Reading a nanobody interface one mutant at a time

A tyrosine with a broad ring stands out on the strands of our site, which also takes in a neighbouring helix. It belongs to an Activator of Hsp90 ATPase homologue 1/2-like C-terminal domain-containing protein from Kribbella.

Target: MQKMTVVVPLRPERATTVFTQALQLEGAVGTRLYDAAGAWRGTVSDWDPARSLSFTWHPDRDPQRADHVTVAFEPVADGTYLHLTTTGDGTYWQELLAELSSRG

Starting nanobody: QVQLQESGGGLVQAGGSLRLSCAASGRTFSIVVMAWFRQTPGKEREFVAAIVLRDGETLYADSVKGRLTISRGNAKNTVSLQMNVLKPDDTAVYYCAASKIWGSDKVDYWGQGTQVTVSS

Predicted structure:
Amino acid sequence: MQKMTVVVPLRPERATTVFTQALQLEGAVGTRLYDAAGAWRGTVSDWDPARSLSFTWHPDRDPQRADHVTVAFEPVADGTYLHLTTTGDGTYWQELLAELSSRG
Amino acid sequence: QVQLQESGGGLVQAGGSLRLSCAASGRTFSIVVMAWFRQTPGKEREFVAAIVLRDGETLYADSVKGRLTISRGNAKNTVSLQMNVLKPDDTAVYYCAASKIWGSDKVDYWGQGTQVTVSS
């Protein structure tokens, strides 16, 4: 289990949108995540709008061996903290979150 | 741009104490963790301690547990390192560090360092 946290200068609704757009994700529980070539890489498993999002993550892997990822969106006075946990390797998520935090 | 300024280094006798401070200024909004590293000549920088600025959670290298304490300072984006029962092996340049991400070894900003010398 790897955990990571960044802060963005956006209210929770906008922070959620920026995060989900980076994953090309729209929709509800059961929505599949695809890469640009159309390969299935995950599925939304839980979604509480502007509060948390959970999904499976299996790029280039058997879906039965997926990582489980959860992002919590914590509002603060000047922005939103994104708290991400993954059961797998965190390198992709560290890079994604670092990119989002630099958009201040 | 973020600037880190260390202070409090100097010469101290073995068994003595020092308190280092670091203040971050500039575009500090995205900083979530501050930390201390140290370096002796010819070696890579060694992690000493880190603190999450929002909630005060700390992490220490095993070599310093019980003797060195990181804490948040009175001013926003300020941290200190209380160094007790100092040993000659603690002699090093101590660097303040800051990162935009907690949960990674990545350091986004470094200070210029402050010398700590522990004499026998």

Every structure and effect here is computed, by comparing modelled interfaces, and none is measured. Numbering is sequential along each chain, with no antibody scheme.

That tyrosine is the target's Tyr81, and at the outset the binder's Arg54 in CDR2 rests against it. In CDR1, Phe29 covers the target's Val7, Val8, Pro9 and Asp78, while Val32 meets Val6 and Val7. In CDR3, Trp102 and Gly103 use their backbones to hydrogen-bond to the target's Thr5 and Gln94. Each mutant is compared with the template, the best design so far.

1. Before we order S30D, does it hurt binding? Prediction: no, it is essentially neutral. Ser30 in CDR1 only grazes the target's Val7 and Ser101, and aspartate does the same. The added charge apparently finds no partner, and the template stays.

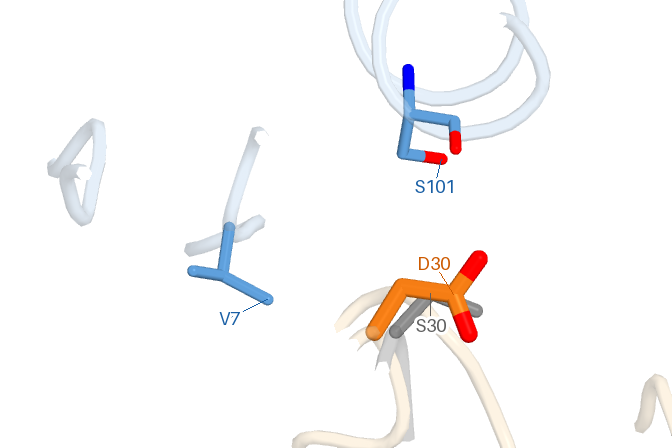
S30D near the target's Val7 and Ser101, with the old side chain gray, the new one orange and target residues blue. Only one of the repeated predictions is pictured each time, with dashes for its possible hydrogen bonds; only those that persist from model to model count as bonds in the text.

2. Would R54F with K100F make the binder worse or better? Prediction: better. Arg54 gives up a salt bridge to the target's Glu74, but phenylalanine keeps Tyr81 and adds Thr5 and His83. This patch of strands may suit a flat ring more than a charge. Position 100 in CDR3 remains peripheral, though its share cannot be separated. Both substitutions enter the template.

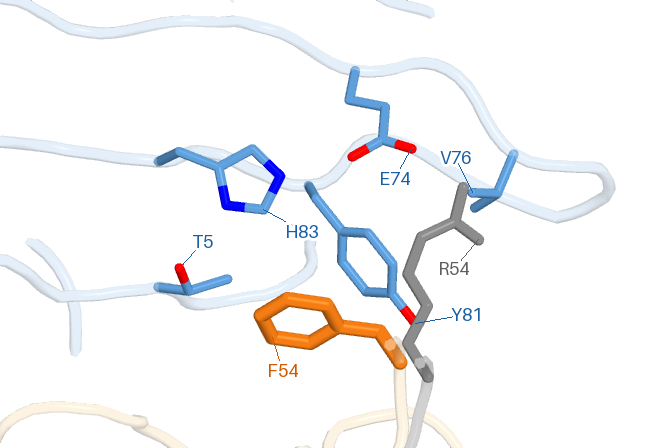
R54F among the target's Thr5, Glu74, Tyr81 and His83.

3. Do F54W and I101M give the target a stronger partner than the template? Prediction: yes, a stronger one. Tryptophan covers the same target residues as phenylalanine. In CDR3, Ile101 touches the target's Met4, Val6 and Gln94; the longer, flexible methionine also reaches Leu97 and Ala98 on the helix. That reach plausibly helps, even as the binder's Val32 leaves Val6 and its Ser104 leaves Gln94. We keep the pair.

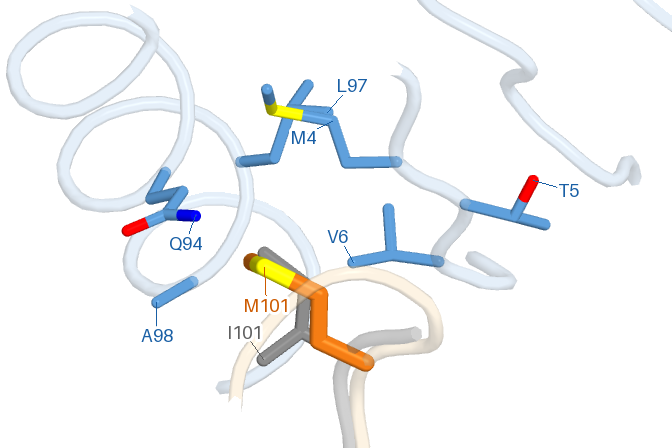
I101M with the target's Met4, Val6, Gln94, Leu97 and Ala98.

4. Our budget covers only improvements, so does M101T qualify? Prediction: it doesn't; binding falls sharply. Of methionine's partners on the target, threonine retains only Val6, and the binder's Gly103 loses its hydrogen bond to Gln94. A short, polar side chain seems unable to span the greasy space between strand and helix. Met101 stays.

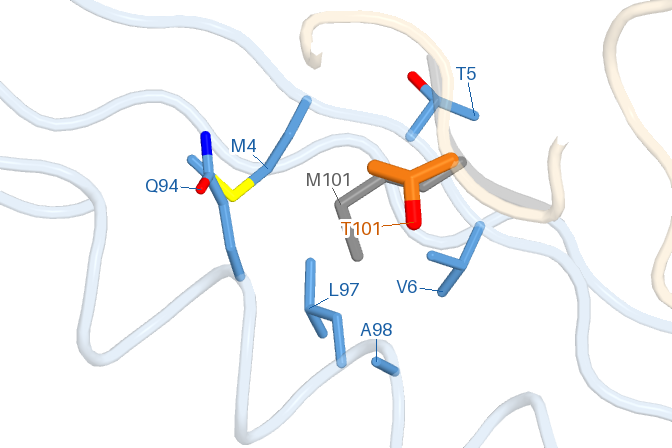
M101T beside the target's Met4, Val6, Gln94, Leu97 and Ala98.

5. Should we expect S30R to hurt binding? Prediction: no, it actually helps. In the present template, Ser30 hydrogen-bonds to the backbone of the target's Ser101. Arginine keeps that bond, adds one to the same serine's side chain and lies against the target's Ser102. Its length and branched hydrogen-bonding tip appear to suit this polar end of the helix. Arg30 joins the template.

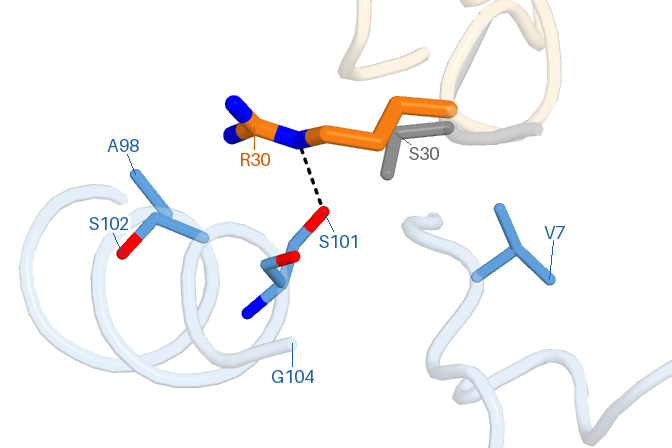
S30R near the target's Val7, Ser101 and Ser102.

6. Suppose we make V32W and F100T: worse or better? Prediction: far worse. The binder's Val32 sits against the target's Val7, and Phe100 skims Thr5 and Val6. The mutant cannot be placed on the target with confidence, so there are no new contacts to read. Tryptophan may be too bulky here, but either substitution could be responsible. We keep neither.

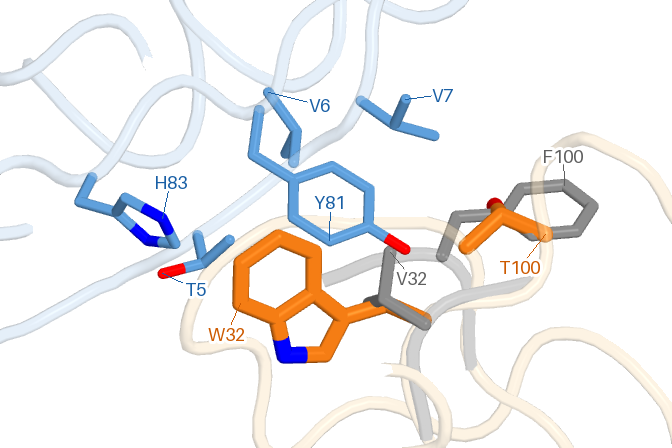
V32W and F100T laid onto the earlier design's pose, near the target's Thr5, Val6, Val7 and Tyr81.

7. Does R30K offer the target a stronger partner? Prediction: no, a weaker one. Lysine loses arginine's hydrogen bonds to the target's Ser101 and merely brushes Val7, Ser101 and Ser102. Since the positive charge is conserved, the likely asset is the shape and bonding capacity of arginine's guanidinium group. Arg30 remains.

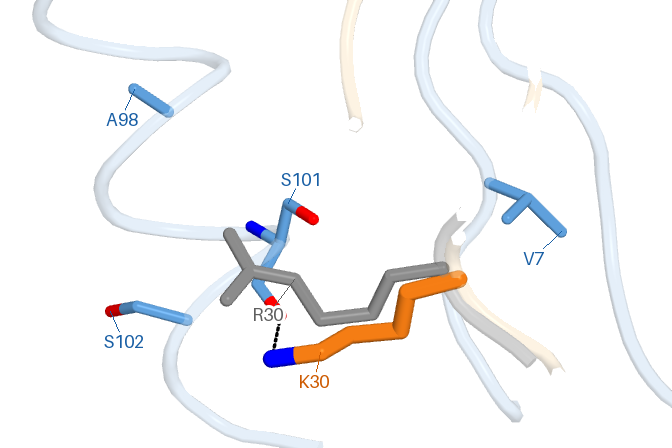
R30K beside the target's Val7, Ser101 and Ser102.

8. If we pay only for tighter binding, do R30N and W54N qualify? Prediction: they don't; binding drops steeply. Asn30 makes none of arginine's hydrogen bonds. Asn54 touches the target's Val76 and Tyr81 but abandons Thr5 and His83. Both side chains are probably too short for their jobs. The binder's Val32 regains Val6 and its Lys76 forms a salt bridge with the target's Asp78, without rescuing the mutant. The template holds.

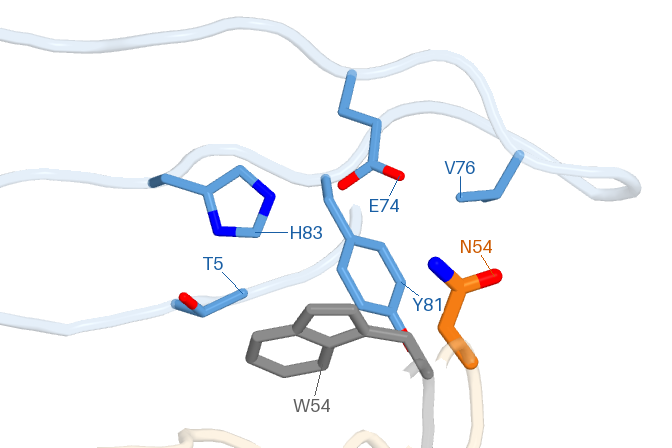
W54N with the target's Thr5, Val76, Tyr81 and His83.

9. Before V33A and S99M go on the order sheet, do they hurt binding? Prediction: no, they help. Neither position 33 in CDR1 nor position 99 in CDR3 touches the target steadily, before or after. Elsewhere, the binder's Arg30 settles against the target's Ser101, and Val32 returns to Val6. The loops may be better seated, but the contacts do not show how. Both substitutions carry forward.

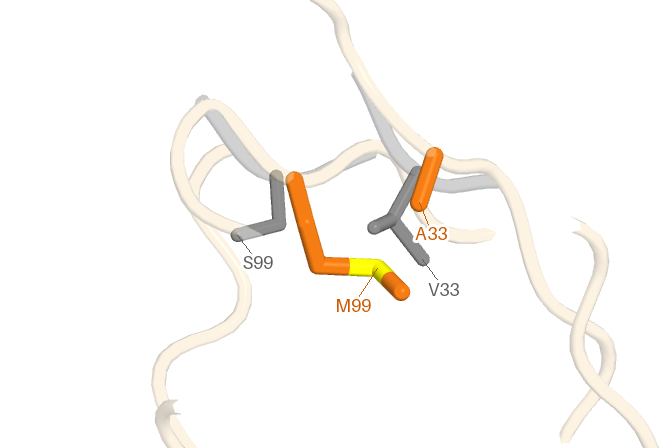
V33A and S99M, with no target residue close enough to draw.

10. Would W54Y with M101I leave us worse off or better? Prediction: worse. Tyr54 holds only the target's Tyr81, giving up Thr5 and His83, while Ile101 falls short of Leu97 and Ala98. The binder's Ser104 regains Gln94, but the lost coverage seems to matter more. We cannot divide the cost between the substitutions, and we take neither.

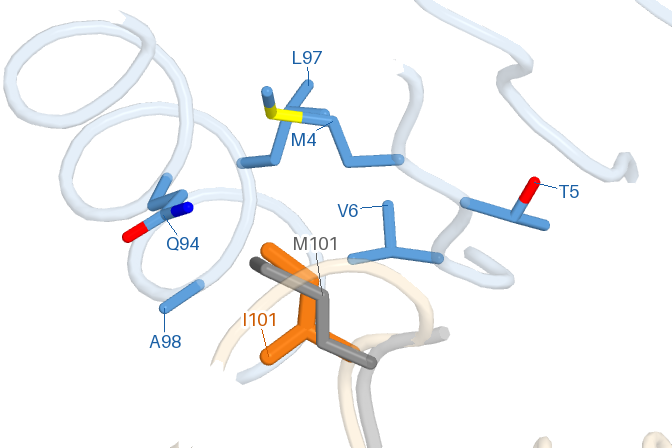
M101I against the target's Met4, Val6, Gln94, Leu97 and Ala98.

11. Can V52A give the target a stronger partner than the template? Prediction: yes, a stronger one. Position 52 in CDR2 has no steady target contact as valine or alanine. Yet the binder's Val32 now reaches the target's Tyr81, and Arg30's bond to the backbone of the target's Ser101 shows up again. A smaller side chain may give neighbouring loops room to settle. Ala52 enters the template.

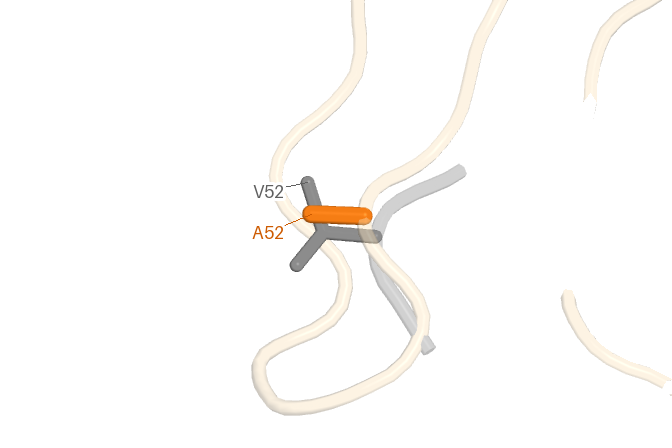
V52A, with no target residue near enough to be shown.

12. Do F29Y and W102Q earn a place in a budget reserved for improvements? Prediction: they don't; binding falls a long way. Phe29's contacts with the target's Val7, Val8, Pro9 and Asp78 vanish, and tyrosine lies against the target's Gly104 instead. Perhaps its hydroxyl fits poorly in the original spot. The binder's Gln102 preserves the backbone bond to Thr5, although losing tryptophan could still matter. Arg30 loses its bond to the target's backbone, while the Lys76 bridge to the target's Asp78 appears. The template stands.

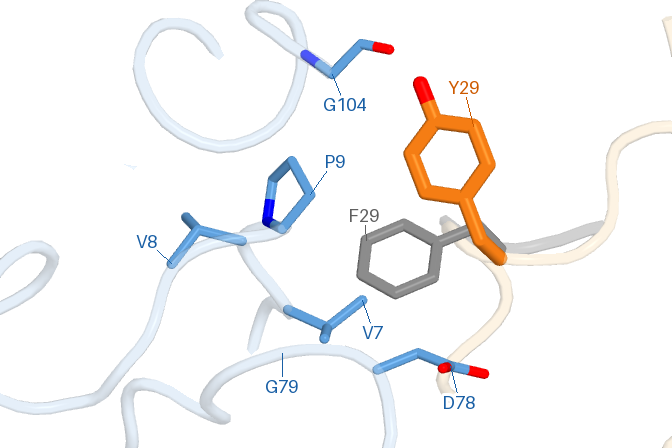
F29Y with the target's Val7, Val8, Pro9, Asp78 and Gly104.

13. On the template that now carries Ala52, do W54Y and M101I hurt binding? Prediction: yes, binding suffers. This time Tyr54 keeps the target's Thr5, Tyr81 and His83, and even hydrogen-bonds to Thr5. Ile101 again misses Leu97 and Ala98, and the binder's Val32 loses Tyr81. The recurring gap at the helix casts suspicion on isoleucine, without clearing tyrosine. Trp54 and Met101 stay.

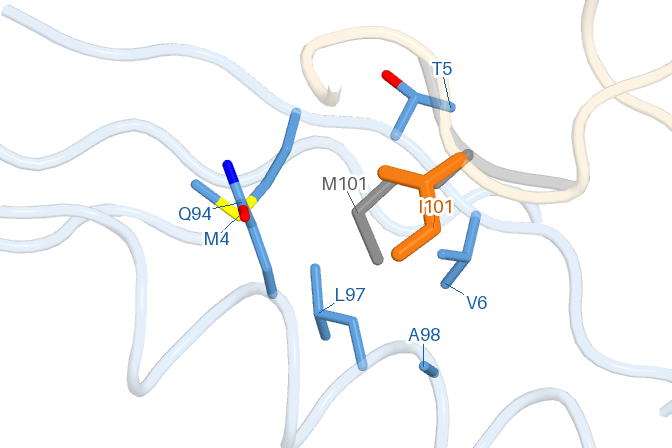
M101I beside the target's Met4, Val6, Gln94, Leu97 and Ala98.

14. Imagine R30G together with G103V: worse or better? Prediction: worse. With no side chain, Gly30 forfeits arginine's hold on the target's Ser101 and Ser102. The binder's Val103 loses glycine's backbone bond to Gln94 and only skims that residue, Lys3, Met4 and Thr5. A branched side chain may disturb a loop shape that glycine allows. The Lys76 bridge to the target's Asp78 forms again, but we keep the template.

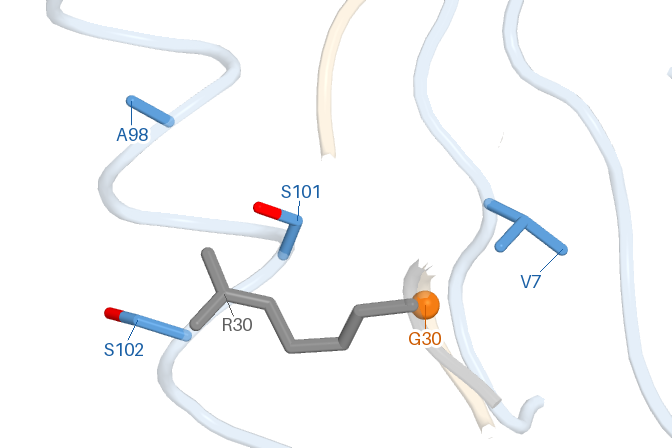
R30G near the target's Val7, Ser101 and Ser102.

15. Do V32N and S104G make a stronger partner for the target? Prediction: no, a much weaker one. The binder's Val32 nestles among the target's Val6, Val7 and Tyr81, while its Ser104 in CDR3 hardly meets Gln94. No reliable bound arrangement emerges for the mutant. A polar amide may be unwelcome in that hydrophobic spot, or glycine may loosen the loop. Both are dropped.

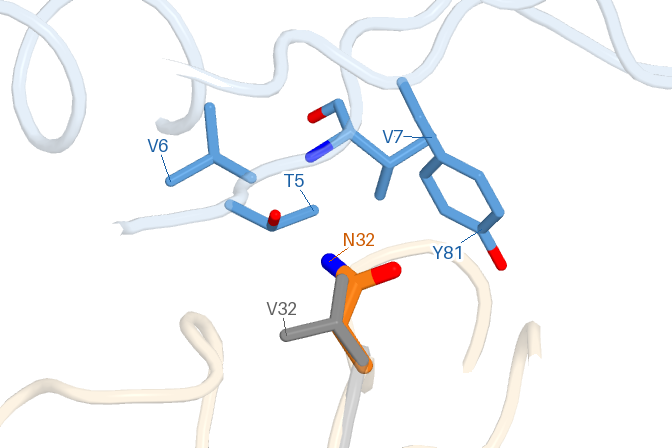
V32N laid onto the earlier design's pose, near the target's Val6, Val7 and Tyr81.

16. With funds only for gains, do F29V and G103Y qualify? Prediction: they don't; binding goes down heavily. Val29 just grazes the target's Val7, leaving the rest of phenylalanine's patch uncovered. Tyr103 hydrogen-bonds to the target's Lys3 and leans on Lys3 and Met4, but the backbone bond to Gln94 is gone. The new contacts apparently cannot replace the old ones, so the template is unchanged.

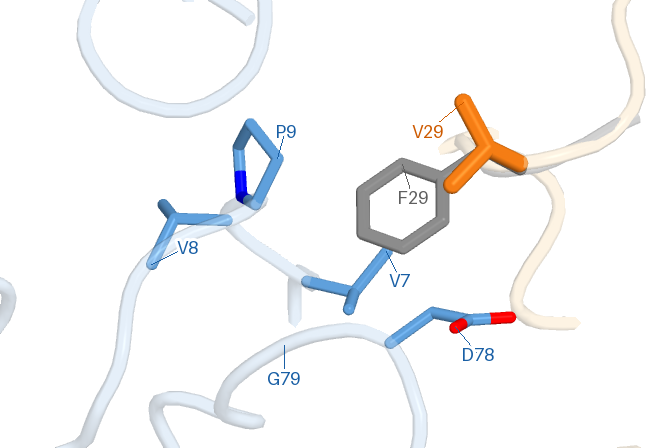
F29V with the target's Val7, Val8, Pro9 and Asp78.

17. Before we order V32I and F100M, do they hurt binding? Prediction: yes, badly. Ile32 keeps the target's Val6 and Tyr81 but trades Val7 for Thr5. Met100, like phenylalanine, only skims Thr5 and Val6. Meanwhile the binder's Arg30 loses its side-chain bond to the target's Ser101 and its packing on Ser101 and Ser102. An extra carbon may displace CDR1, or Phe100 may support the loops; the pair cannot tell us which. Neither is kept.

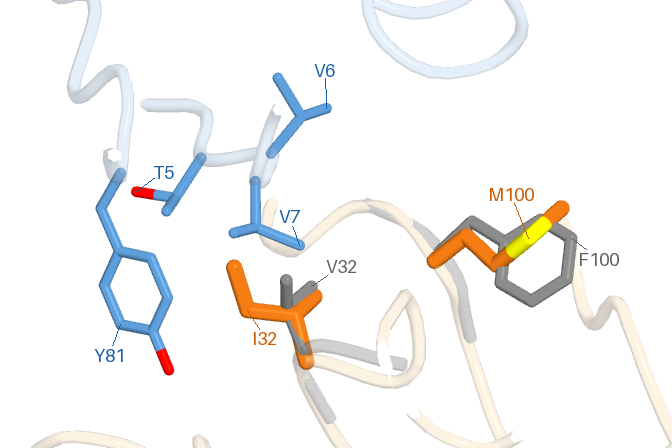
V32I and F100M near the target's Thr5, Val6, Val7 and Tyr81.

The best design overall is mutant 11, which differs from the start by S30R, V33A, V52A, R54W, S99M, K100F and I101M. Its interface is confidently modelled, and its predicted binding is far better than the starting nanobody's.

Final nanobody: QVQLQESGGGLVQAGGSLRLSCAASGRTFRIVAMAWFRQTPGKEREFVAAIALWDGETLYADSVKGRLTISRGNAKNTVSLQMNVLKPDDTAVYYCAAMFMWGSDKVDYWGQGTQVTVSS

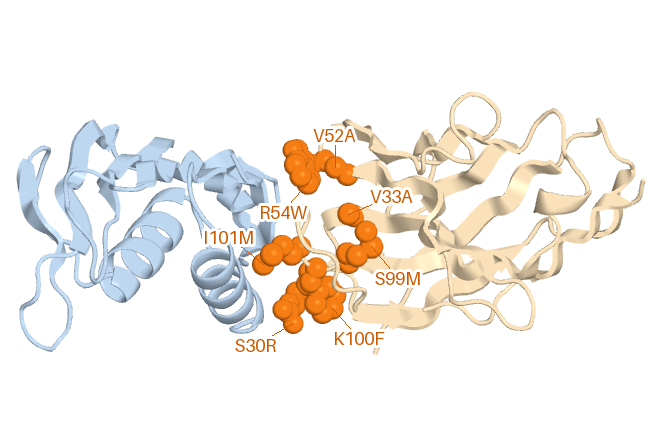
The whole final complex, with the target pale blue, the binder pale orange and side chains that differ from the start as orange spheres.

So what does this target want? The predictions favor hydrophobic cover for its strands: binder Phe29 over Val7, Val8 and Pro9, a compact Val32 among Val6, Val7 and Tyr81, and a large ring such as Trp54 across Thr5, Tyr81 and His83. At the helix, they favor a long, nonpolar Met101 reaching the target's Leu97 and Ala98, and Arg30 hydrogen-bonding to its Ser101. Backbone bonds from the binder's Trp102 and Gly103 to Thr5 and Gln94 complete the interface. Away from the contacts, Ala52 and the pair of Ala33 and Met99 are favored too.

The predictions argue against a short polar residue at binder position 101 and against treating lysine as a stand-in for Arg30. They also discourage replacing Phe29, Val32, Phe100 or Gly103, or shrinking Trp54, though those warnings all come from paired substitutions. And a new salt bridge or hydrogen bond is no reason to expect tighter binding when established contacts are lost along the way.